Fitting a helical minibinder to a pyruvate/ketoisovalerate oxidoreductase domain

Glycine-rich loops give a binder few side chains to grip, so much of what they offer is bare backbone. At this site on a bacterial pyruvate/ketoisovalerate oxidoreductase catalytic domain-containing protein, such loops lie among hydrophobic and charged residues, and a 67-residue minibinder has to suit all three with two helices. The structures here are computed rather than measured, so every effect on binding is a prediction.

Target sequence: MPDSNGNLTSATTQVRFGGVGGQGIVLAGRLLGKAAALFDDKEAVVTQTYGPEARGGAARTDVIISDSTVDYPFVTNADVLAVLFQEAYGKFRPGLKPGGTLIFDEGLVQPGADDKAVRGVPATKIAEELGNRLAANVVILGYLVGKTGVVSRESVEEAIRATLKEKIVDLNLQALDAGIKLAQSNGSS

Starting binder: MSEEKRKEYLSALEDYEMYKSKYNGFKALYERLKKEGNAKQYGIDYLKAMMKDTQKDMKEAIEEMNQ

Each candidate carries one or two mutations in the template, meaning the best design so far, and is compared with it.

The first candidate, K22→E + L47→V, is a poorer predicted binder than the start. In helix 1, K22 hydrogen-bonds to the backbone of target G22 and lies against target L134. Glutamate keeps only a nonpolar contact with G22, and the binder's Y19 and F26 also lose L134. In helix 2, valine still meets target F85 as leucine did. That points toward position 22, although the pair cannot be separated.

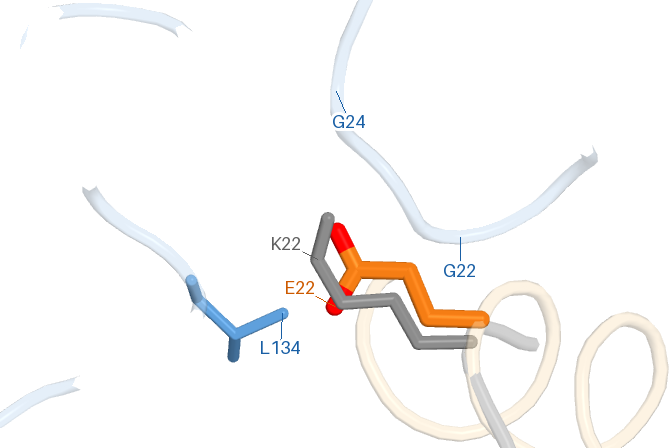
K22→E beside target G22, G24 and L134, with the old side chain gray, the new one orange and the target's residues blue. The close-ups each come from a single predicted structure, whose polar contacts are dashed; the description keeps to bonds found in a majority of the models.

E14→F + F26→D scores below the template. E14 gives up its salt bridge to target K165, and aspartate makes no lasting contact where the F26 ring covered target G22, Q23 and L134. The binder adopts a different pose, with F14 against target G33, K34, A37 and V46, so these new contacts belong to another arrangement altogether.

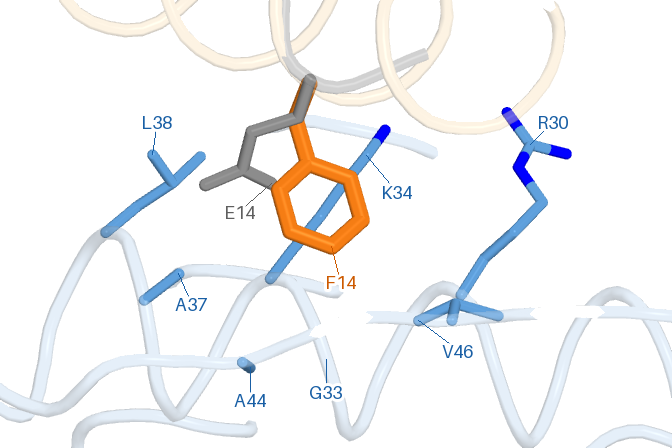
E14→F near target G33, K34, A37 and V46, with the old binder laid onto the new pose.

L29→I is a predicted gain and becomes the template. Leucine at this helix 1 position touches target V20 and F85. Isoleucine retains both and adds target G56 and G57, perhaps because branching nearer the backbone suits the loop in this setting.

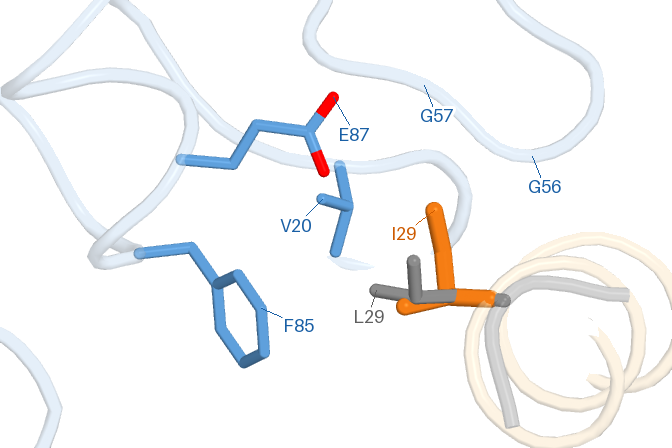
L29→I among target V20, G56, G57, F85 and E87.

With K22→Q, the predicted effect is strongly negative. Glutamine still rests on target G22 and L134, but the hydrogen bond to the G22 backbone disappears, as does the contact of binder Y19 with L134. Lysine's long reach and terminal amine seem to supply something that a shorter, neutral amide cannot.

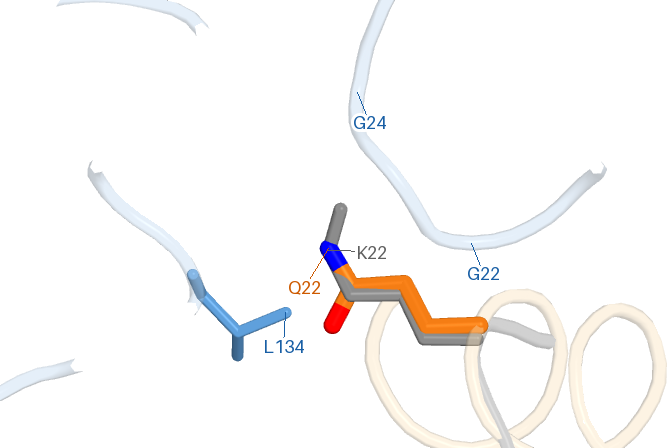
K22→Q beside target G22, G24 and L134.

R32→A brings a large predicted loss. The arginine, further along helix 1, donates a hydrogen bond to the backbone of target G56 and forms a salt bridge with target E87. Alanine can do neither, and the model no longer places the binder with confidence, which suggests that R32 is an anchor.

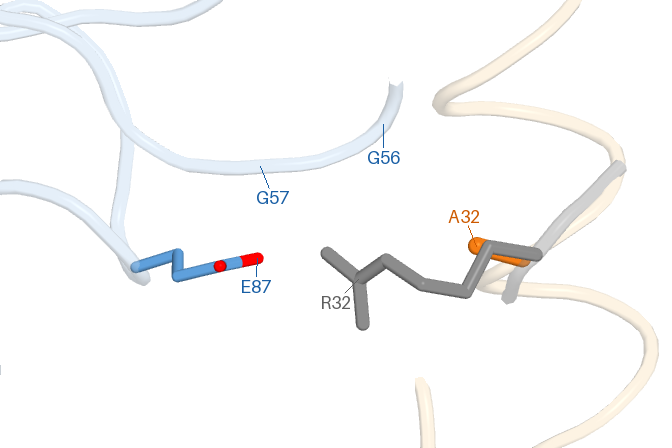
R32→A near target G56, G57 and E87, with the variant laid onto the earlier design's pose.

G25→D + D57→N is a better predicted binder, and both mutations pass into the template. Glycine in helix 1 only grazes target G21. Aspartate sits against that residue, hydrogen-bonds to the backbone of target G22 and pairs with target R55. Position 57, in helix 2, just brushes target L134 before and after. D25 is the likelier source of the gain, though it is not tested alone.

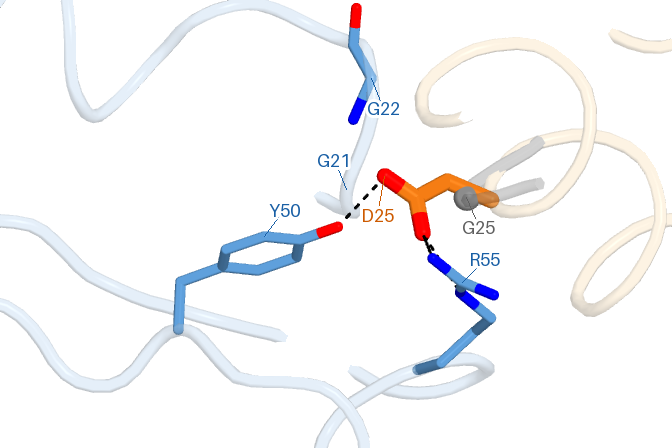
G25→D among target G21, G22, Y50 and R55.

The reversion I29→L scores level with the template, which keeps isoleucine. Leucine now reaches target V20, G56 and F85, missing only G57, while binder F26 slips off target Q23. Isoleucine's earlier advantage therefore appears to depend on its surroundings.

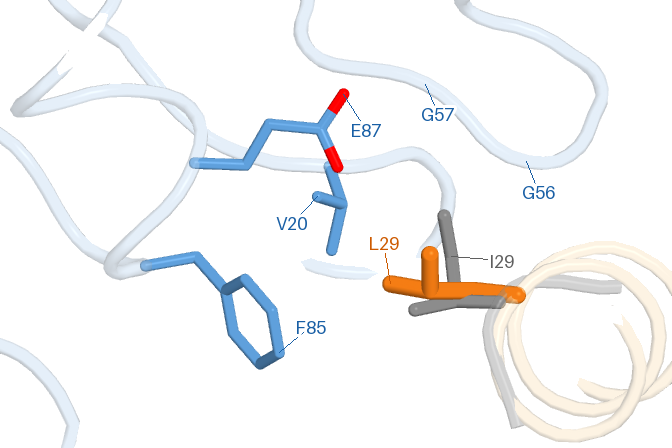
I29→L among target V20, G56, G57, F85 and E87.

For K40→Y + D53→N, the predicted effect is neutral, and neither is kept. The lysine, in the binder's loop, has no stable partner, whereas tyrosine lies against target F85, Q86 and L108 and hydrogen-bonds to the backbone of the latter two. In helix 2, however, N53 forfeits the salt bridge to target R133, and binder A49 loses that arginine too. Target Q23 meanwhile trades packing with binder F26 for Y46. A gain and a loss may be cancelling, or both may be unimportant.

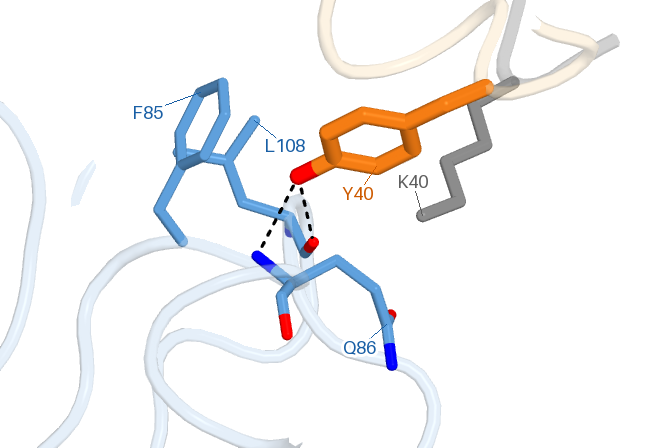
K40→Y beside target F85, Q86 and L108.

F26→P + E64→K scores far below the template and yields no reliable pose. Proline removes the ring that covered target G22, Q23 and L134, and it lacks the amide hydrogen needed within a helix. E64, in helix 2, is only marginally in contact with target K167, but lysine there could be repelled. Proline is the more plausible cause, although both may contribute.

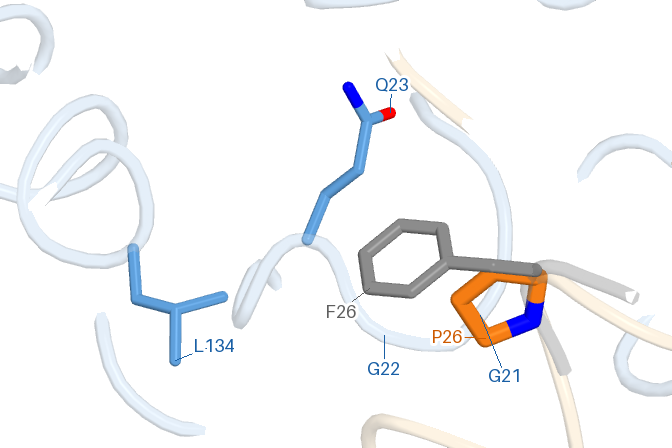
F26→P near target G21, G22, Q23 and L134.

D25→Q + D53→E gives a predicted loss. Q25 stays against target G21 but has neither the hydrogen bond to target G22 nor the salt bridge to R55. E53 preserves the salt bridge to target R133, though binder A49 loses R133 and I29 loses target G57 and F85. The result is consistent with a short, charged side chain being useful at 25, without isolating it.

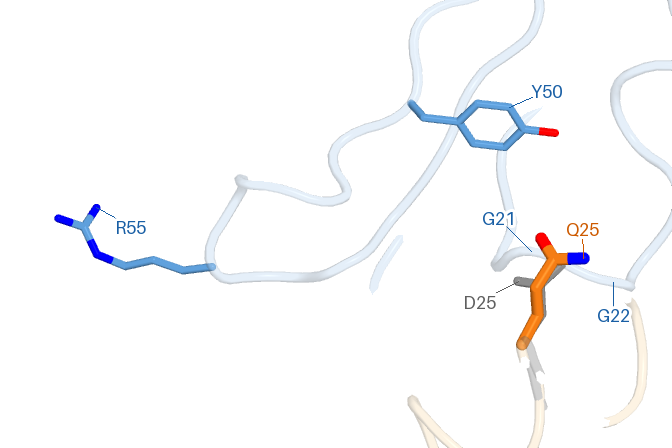
D25→Q among target G21, G22, Y50 and R55.

E14→D leaves predicted binding essentially unchanged, and the template retains glutamate. The shorter acid in helix 1 still forms the salt bridge to target K165, whose flexible side chain can presumably accommodate either length.

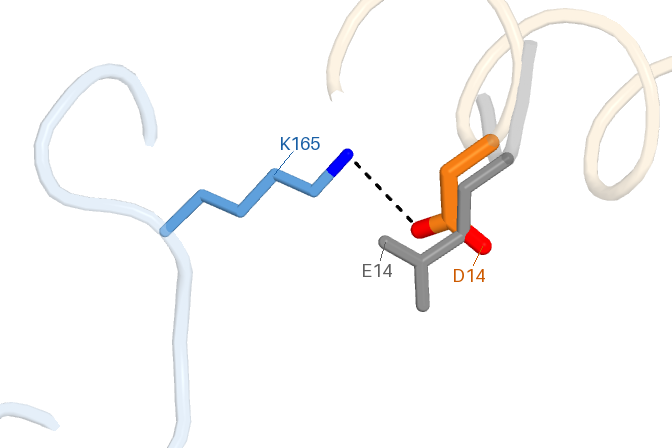
E14→D beside target K165.

K22→D is a poorer predicted binder. Aspartate touches target G22 but cannot donate lysine's hydrogen bond, and positions 19, 22 and 26 of the binder all lose target L134. Binder I29 also leaves target G57, while D25 adds packing against R55. Every replacement at 22 has lost the same backbone bond and the Y19 contact, suggesting that lysine helps seat this stretch of helix. The contacts do not explain why glutamine costs more than the acids.

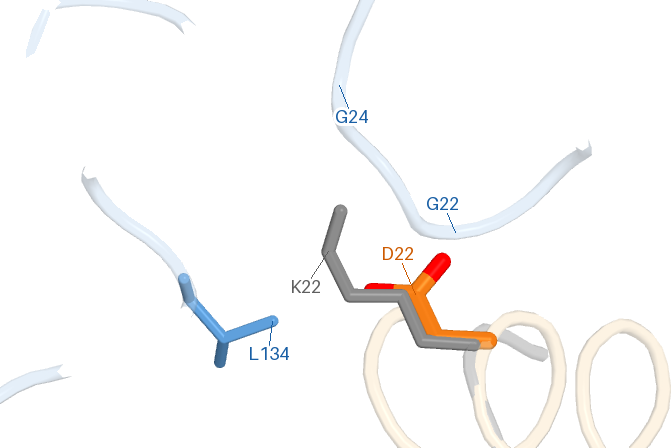
K22→D beside target G22, G24 and L134.

The predicted effect of F26→M is sharply negative. Methionine keeps target G22 but lets go of Q23 and L134, and binder I29 loses target F85. Hydrophobicity alone seems insufficient, probably because a narrow, flexible chain cannot span the surface that a flat ring covers.

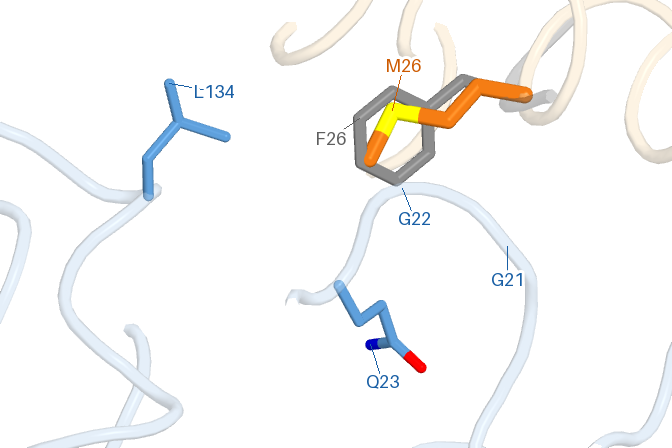
F26→M near target G21, G22, Q23 and L134.

G43→E scores above the template and replaces it. Glycine in helix 2 makes no persistent contact, while glutamate lies against target F85, which binder L47 now leaves. No salt bridge appears, so the benefit may come from the side chain's methylene groups, or from a helix made steadier by losing a glycine.

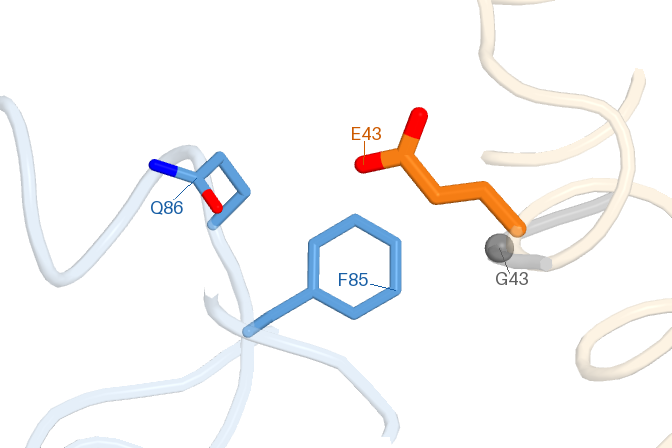
G43→E beside target F85 and Q86.

I29→V + A49→L makes no clear predicted difference and is not carried forward. Valine holds target V20 and G56, just as isoleucine does in this template. Leucine in helix 2 rests on target R133 as alanine did, finding no new partner for its extra bulk, and binder Y42 loses target G107.

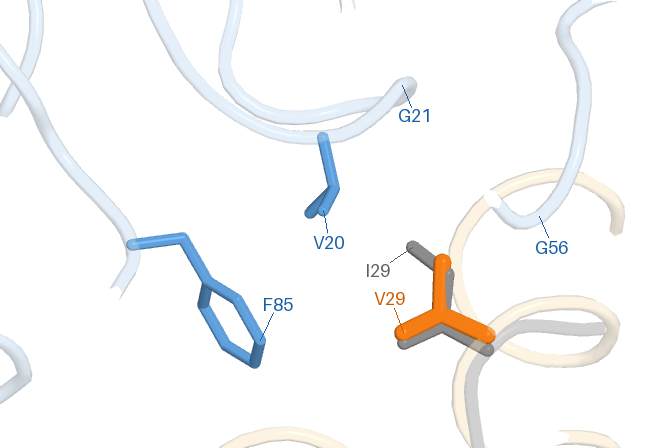
I29→V among target V20, G21, G56 and F85.

The best design overall combines G25→D + L29→I + G43→E + D57→N. It is a far better predicted binder than the start, with a confidently modeled interface.

Final binder: MSEEKRKEYLSALEDYEMYKSKYNDFKAIYERLKKEGNAKQYEIDYLKAMMKDTQKNMKEAIEEMNQ

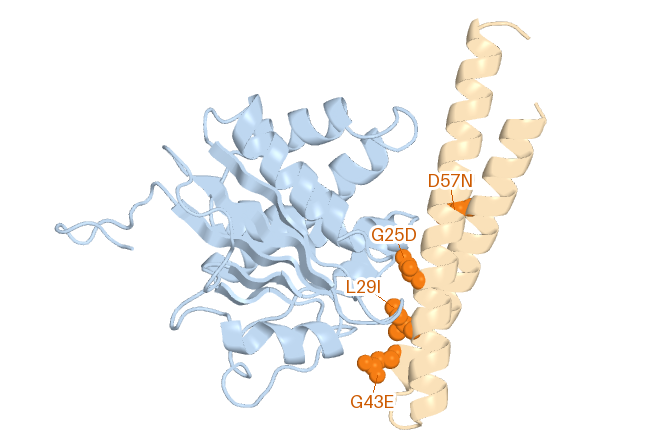
The whole final complex, with the target pale blue, the binder pale orange and the side chains that differ from the start as orange spheres.

The predictions favor a binder whose first helix meets the target's glycine-rich loops with charged side chains and one aromatic ring. K22 bonds to the backbone of target G22, R32 bridges target G56 and E87, and F26 spans target G22, Q23 and L134. These have the firmest support, since replacing each alone causes a predicted loss. Aspartate at 25, facing target R55, is also favored, though that evidence comes from paired mutations. Position 29 suits a branched aliphatic residue against target V20 and G56, and either acid serves at 14, opposite target K165.

On the second helix, the predictions favor glutamate over glycine at 43, against target F85. Binder Y42 and Y46 cover target L108, M50 rests on target R133 and L134, and D53 pairs with R133, but none of these is tested alone. The changes to avoid are acids or glutamine at 22, alanine at 32 and loss of the ring at 26.